The target was a phage protein from Eubacterium: MNIEVKIVEYLNKNGFKAYANVPSDRPNSFVTVERTGGSNDSVVIDRPTVAIQAWADKRLSASELAYSIRDALIGMVSEVNICKVSINSIYNYPDPESGSNRYQLVVDFVTT

The starting binder was this nanobody, numbered sequentially along its chain: EVQLVESGGGLVQAGGSLRLSCVASGIIASDSVLAWYRQPPGNERDWVATIYLTLTLYADSVKGRFTVSRDNAKNTLYLQMNSLEPEDTATYYCWDWRLGIWGQGTLVTVSS

The two are predicted to dock like this:
């Protein structure tokens, strides 16, 4: 499966404005999703590592958005072909170019 | 086992107001991500609002009309619904992302 598409669809269904790319017309808060790595064990099993970024107009708001996403992502184990979700880390990750407030989650998945 | 029980639904004319409550039978963590969803007749369950600490998120269709809040001392989640429209007719459910359980729902019918 394309894990980025699955995550974006899942988050939007559950009230998070999620995108694969930073939108040109930015909401005050939104989420971006990017696969950064991972390994395939077989043709059937994939182990993607995904960066998920919570953007907001204030640092605390970005942090709260990140933690609400964390709980929603853990819930993805109920989705078809999602075998495991592991929250690797959550940290403050401001965008150096724009100075925008942003938190990052690094999430490891096991998918089929 | 914790149960979520919604109440406050009923029949109301368009332009009216209702306040929904969701009471937990056990302790909900003060930092749980709580949400309201609704299921219109014959349709899928749609996200309405989320609350986490100071973060509140709203579906575009309800923004400005609905307000989510919680009272941690009472283990109660609220949804204040103002300026109700026929399109708001649905069964409303509360959801706790940590518990992963639904309530039984409370029916809201908005007549034109």
């Amino acid at each position: 499966m394309n894990i980025e598409v699955k995550i974006v669809e899942y988050l939007n269904k559950n009230g998070f404005k999620a995108y694969a790319n930073v939108p040109s017309d930015r909401p005050n808060s939104f989420v971006t999703v990017e696969r950064t790595g991972g390994s395939n064990d077989s043709v059937v099993i994939d182990r993607p590592t995904v960066a998920i970024q919570a953007w907001a107009d204030k640092r605390l708001s970005a942090s709260e958005l990140a933690y609400s996403i964390r709980d929603a992502l853990i819930g993805m184990v109920s989705e078809v072909n999602i075998c495991k979700v592991s929250i690797n880390s959550i940290y403050n990750y401001p965008d150096p170019e724009s100075g925008s407030n942003r938190y990052q989650l690094v999430v490891d998945f096991v998918t089929t | 086992e914790v149960q979520l029980v919604e109440s406050g639904g009923g029949l109301v004319q368009a332009g009216g107001s209702l306040r929904l409550s969701c009471v937990a039978s056990g302790i909900i963590a003060s930092d749980s991500v709580l949400a309201w969803y609704r299921q219109p007749p014959g349709n899928e369950r749609d996200w309405v609002a989320t609350i986490y600490l100071t973060l509140t998120l709203y579906a575009d269709s309800v923004k400005g009309r609905f307000t989510v809040s919680r009272d941690n001392a009472k283990n109660t989640l609220y949804l204040q619904m103002n300026s109700l429209e026929p399109e708001d007719t649905a069964t409303y459910y509360c959801w706790d992302w940590r518990l992963g359980i639904w309530g039984q729902g409370t029916l809201v019918t908005v007549s034109s």

Every structure and binding effect described here came from computation, with nothing measured.

We began with L53F and W97F, made on the starting nanobody, our first template. In CDR2, L53 rested against the target's E64, and in CDR3, W97 lay against the target's Y10, N14 and A72. The predicted verdict on the pair was strongly affinity-reducing. The variant had no reliable binding pose, so there were no new contacts to read, and the loss could not be pinned on either mutation.

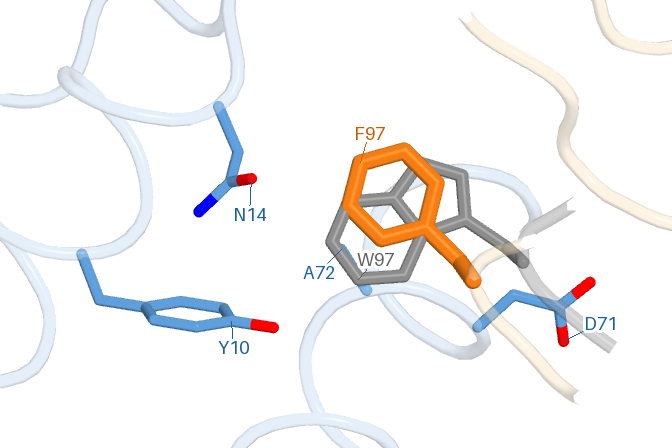
W97F beside target residues Y10, N14, D71 and A72, with the old side chain in gray, the new one in orange and the target in blue. Throughout, dashed lines are the polar contacts of just the one model drawn; the text counts only contacts that most of the models share.

Next, W97F was paired with T54H. The binder's T54, in CDR2, hydrogen-bonded to the target's E64 through both backbone and side chain. These changes sharply decreased the nanobody's predicted affinity, and again no trustworthy pose emerged. The two variants shared W97F, but each had also altered a contact with E64, so the cause stayed open.

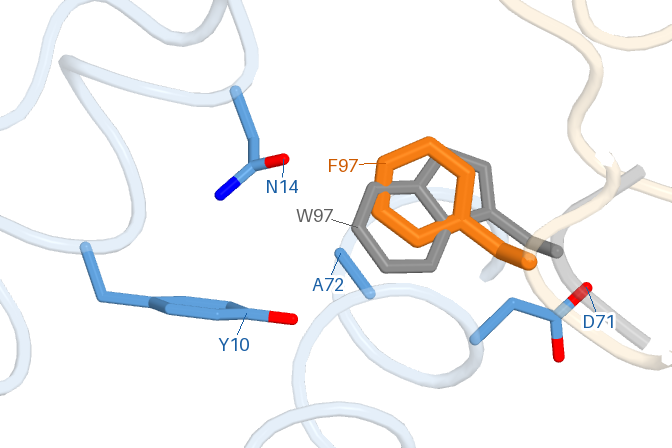
W97F near the target's Y10, N14, D71 and A72.

The same two positions then received T54N and W97Y, replacing the threonine that held E64 and the tryptophan beside Y10, N14 and A72. Next to the template, this variant was predicted to bind far worse. Its placement was uncertain. Asparagine can still donate a hydrogen bond and tyrosine is still aromatic, but keeping those general properties was apparently not enough here.

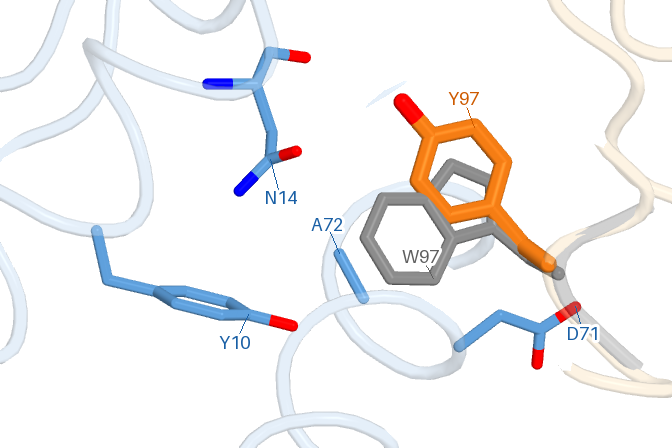
W97Y, overlaid on the template's pose, with target residues Y10, N14, D71 and A72.

Then came L55I and L57I, both in CDR2. L55 gave a backbone hydrogen bond to the target's E64 and nestled against E64 and L65, while L57 touched the target's F16. The computed effect was a large loss of affinity, with no dependable pose. Isoleucine is just as greasy as leucine but branches closer to the backbone, so shape may have mattered at one or both sites.

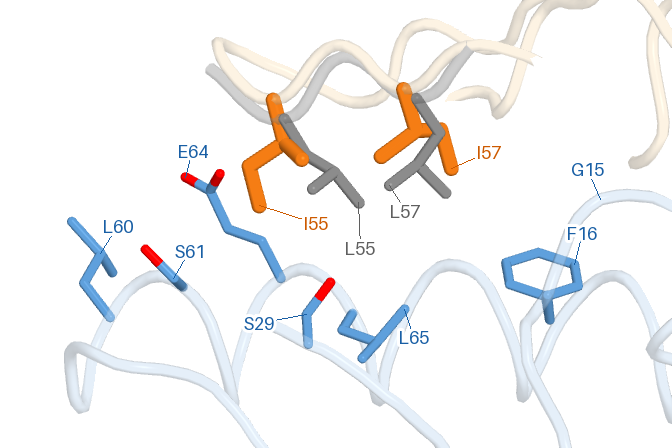
L55I and L57I, overlaid on the template's pose, near the target's F16, E64 and L65.

The following variant combined V33S with L53F. V33, in CDR1, sat against the target's S68 and D71, and L53 against E64. Together the changes increased the binder's predicted affinity, and this variant became the template. S33 hydrogen-bonded to S68, stayed against D71 and bonded to it through the backbone. F53 only grazed E64, while the binder's W97 picked up contact with D71. A polar side chain probably suited this polar patch better than valine, though the two mutations were not separated.

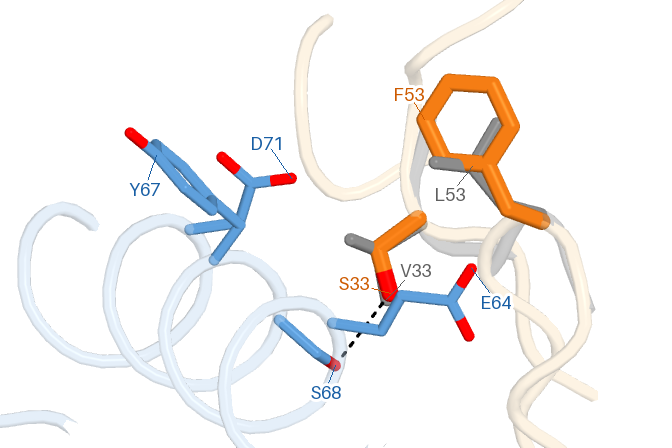
V33S and L53F with target residues E64, Y67, S68 and D71.

On that new template we tried T54D and W97H. T54 still hydrogen-bonded to the target's E64, and W97 now touched N14, D71 and A72. Compared with the template, the variant was expected to bind much more weakly. It found no convincing pose. Aspartate would put a negative charge beside a glutamate, and histidine offers less nonpolar surface than tryptophan; either could have contributed.

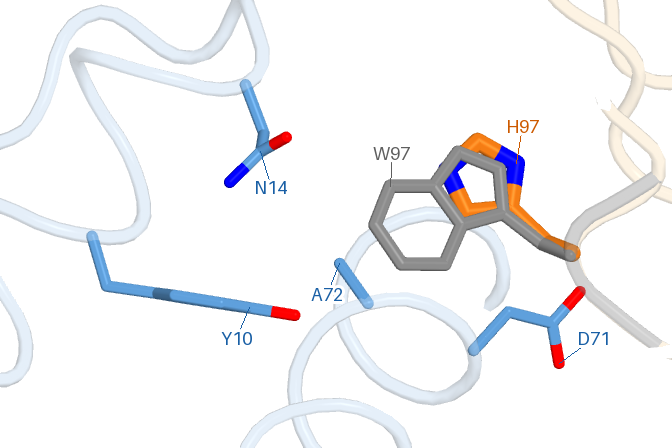
W97H, overlaid on the template's pose, beside the target's Y10, N14, D71 and A72.

S33T and L55V came next. The binder's S33 had been bonding to S68 and D71, and its L55 had been holding E64 and leaning on L65. The prediction for this pair was strongly affinity-reducing. T33 added a side-chain hydrogen bond to D71 but gave up the one to S68. V55 still touched E64, yet lost both its backbone bond and the contact with L65. Valine may simply have been too short, and the extra bond at 33 did not offset the losses.

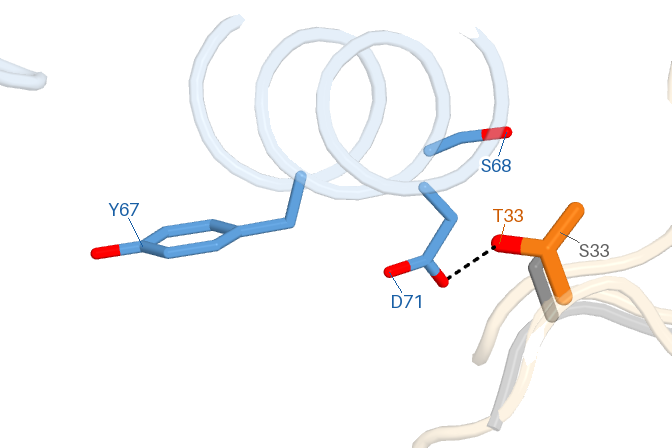
S33T with target residues Y67, S68 and D71.

We then looked at D31E in CDR1 and T50N in CDR2. Both original residues were marginal: D31 brushed the target's D71, and T50 brushed S68. The changes decreased the nanobody's modelled affinity. E31 remained peripheral, and N50 made a hydrogen bond to the backbone of the target's N14, but the binder's S33 lost its backbone bond to D71. That may have been a poor trade, a reminder that a new bond can come with a cost elsewhere.

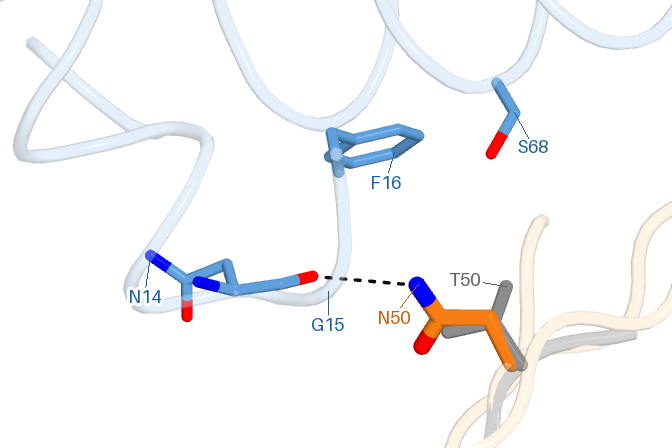
T50N near the target's N14, G15, F16 and S68.

D31E was also tried with L57F, changing the aspartate at the edge of the target's D71 and the leucine against its F16. This variant was predicted to bind far worse than the template, and it could not be placed with confidence. Two aromatic rings can pair well, but a rigid phenylalanine may not have fitted here. D31E could also have played a part.

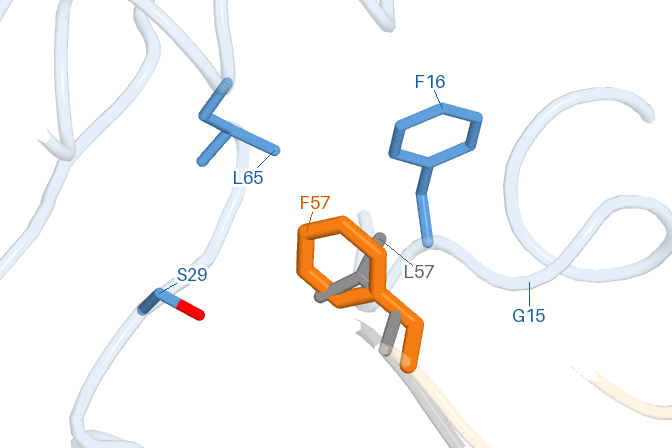
L57F among target residues G15, F16, S29 and L65.

The next mutations were S32G and T54H. S32, in CDR1, made only glancing contact with the target's D71, while T54 made its two hydrogen bonds to E64. The pair was computed to be affinity-enhancing, and it became the template. H54 kept both bonds, and G32 stayed at the fringe. Elsewhere, the binder's S33 gained a side-chain bond to D71, and its R98, in CDR3, settled against the same aspartate. Glycine may have let CDR1 adjust, though the credit could not be divided. Notice that T54H had fared very differently with another partner on another template.

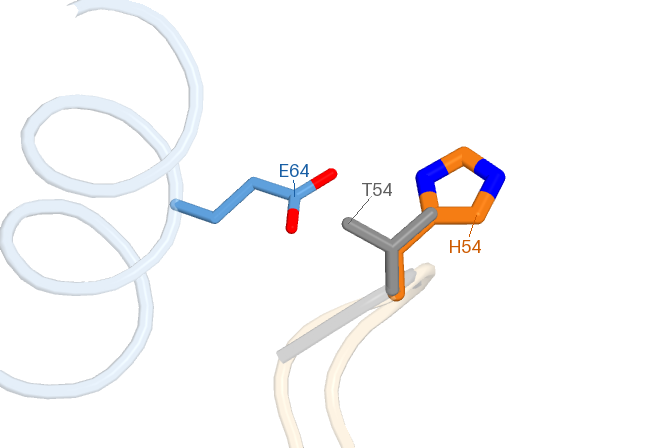
T54H beside the target's E64.

From there we made D31S and F53L, the latter restoring the original leucine. D31 lay at the margin of the target's R70 and D71, and F53 scarcely reached E64. These changes left the predicted affinity essentially unaltered, so the template stayed. S31 had no consistent contact, and L53 rested on E64 again. Unless two effects cancelled, neither position was demanding, which hinted that V33S had driven the earlier gain.

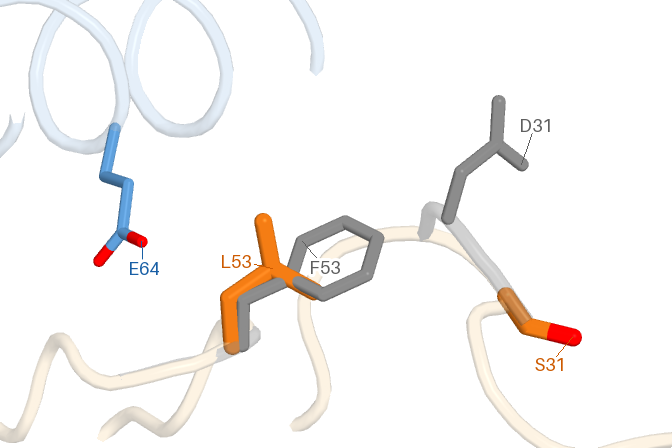
F53L and D31S, with target residue E64.

Then we tried G32S and H54Q. The glycine just skimmed the target's D71, and the histidine was doubly hydrogen-bonded to E64. Against the template, the variant was predicted to bind worse. Q54 lost both bonds and hardly met E64, while S32 had no stable contact. The recent gains at D71, the S33 side-chain bond and the R98 contact, also disappeared. That fitted the idea that glycine helped its neighbors, although the weakened hold on E64 was an equally plausible cause.

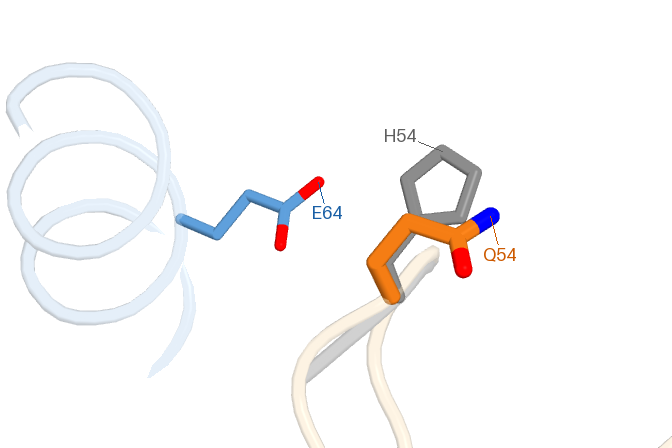
H54Q beside the target's E64.

Another variant carried S33N and L57M. S33 was hydrogen-bonded to the target's S68 and D71, and L57 lay against F16. The predicted effect was affinity-enhancing, and both mutations went into the template. N33 bonded to both side chains and also reached the backbone of S68, though its own backbone bond to D71 was gone. M57 kept the F16 contact. The binder's H54 now also pressed against E64, and its R98 was no longer near the target's like-charged R70. Asparagine's longer reach and methionine's flexibility may both have helped.

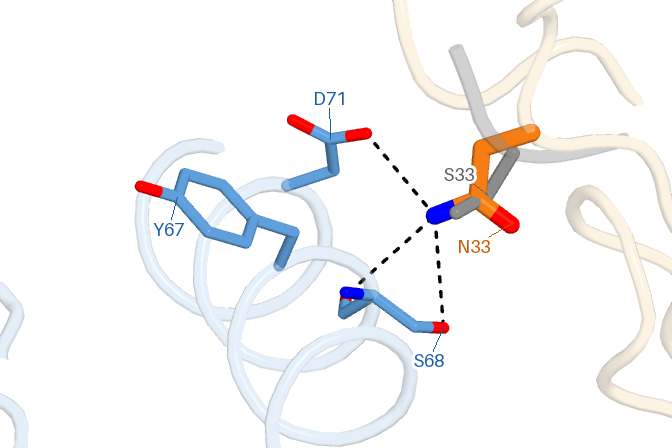
S33N with target residues Y67, S68 and D71.

We turned to CDR3 with W97F and R98N. W97 covered the target's N14, D71 and A72. R98 rested against D71, with which it had formed a salt bridge in the starting design. The changes greatly decreased the binder's predicted affinity and left no credible pose. Removing a positive charge beside an aspartate was one plausible cause, but the neighboring ring had changed too.

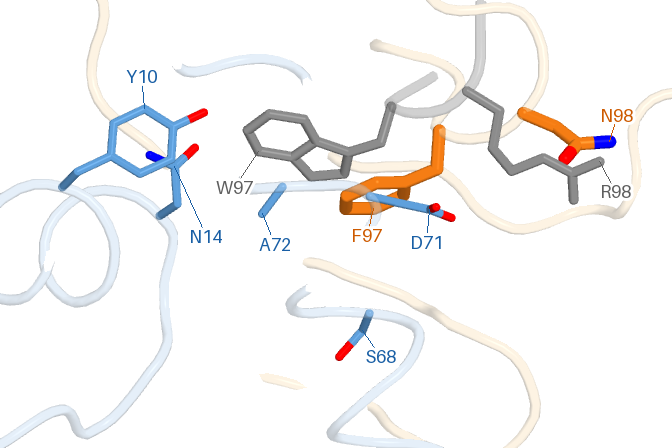
W97F and R98N near the target's Y10, N14, S68, D71 and A72.

Back in CDR2 came Y52T and L55R. Y52 spanned E64, Y67 and S68 on a target helix, and L55 held E64 and L65. Next to the template, this variant was expected to bind far worse, and its pose was unresolved. Threonine probably could not cover the tyrosine's footprint. Arginine might look attractive beside E64, but it also put a charge where leucine had met the nonpolar L65.

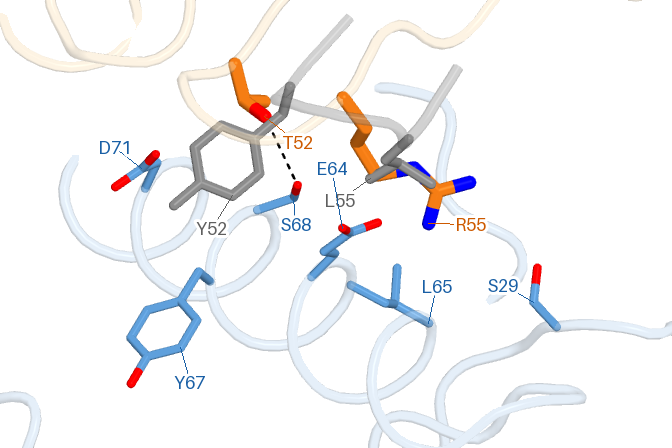
Y52T and L55R with target residues E64, L65, Y67 and S68.

We also combined G32R with W97F. By now G32 had no persistent contact with the target, while W97 touched N14, D71 and A72. The prediction was roughly affinity-neutral, and the template was kept. R32 made no lasting contact, F97 touched the same three residues, and the binder's R98 came near the target's R70 again. So phenylalanine could serve at 97, and glycine was not indispensable at 32. This pointed toward R98N in the earlier CDR3 loss, although the contacts did not explain why W97F variants differed so widely.

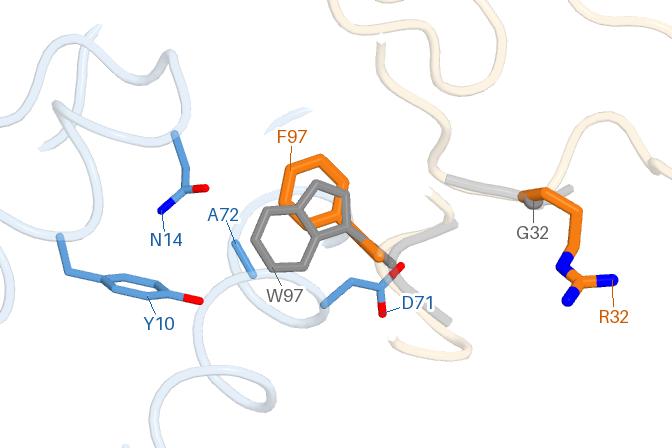
W97F and G32R, with target residues Y10, N14, D71 and A72.

The best design overall carried S32G, V33N, L53F, T54H and L57M. It had a confidently modelled interface and was predicted to bind far better than the start: EVQLVESGGGLVQAGGSLRLSCVASGIIASDGNLAWYRQPPGNERDWVATIYFHLTMYADSVKGRFTVSRDNAKNTLYLQMNSLEPEDTATYYCWDWRLGIWGQGTLVTVSS

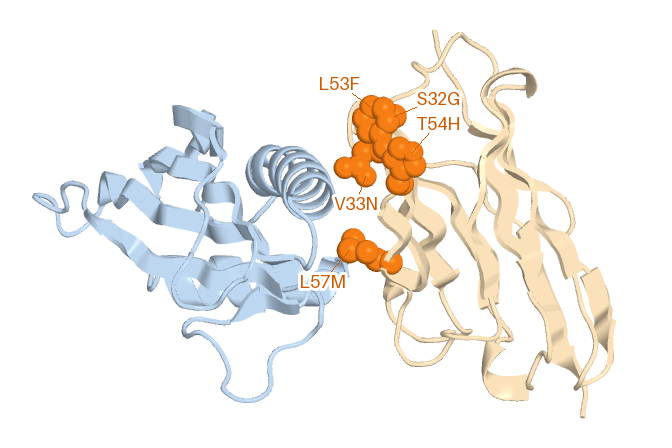
The final complex, with the target in pale blue, the binder in pale orange and the side chains that differ from the start as orange spheres.

So what did this target want? The predictions favored a binder that met its helical stretch from E64 to A72 with hydrogen bonds at two sites. At S68 and D71, they favored a compact polar residue at binder position 33, with asparagine in the best design. At E64, they favored histidine or threonine at 54, bonding alongside the backbone of 54 and 55.

Around those bonds, the favored designs kept Y52 across E64, Y67 and S68, leucine at 55 against L65, and methionine or leucine at 57 against F16. They had tryptophan, or in one setting phenylalanine, at 97 over N14 and A72, and arginine at 98 beside D71. The framework's Y37 and W47, never varied, held the target's N14 and G15. Positions 31, 32 and 53 allowed some latitude.

The predictions went against variants with aspartate, asparagine or glutamine at 54, any tested replacement of Y52, L55 or R98, isoleucine or phenylalanine at 57, and tyrosine or histidine at 97. The same held for threonine at 33, glutamate at 31 and asparagine at 50. Every mutation came with a partner, however, so these were warnings about combinations, and the same substitution could fare differently in different company.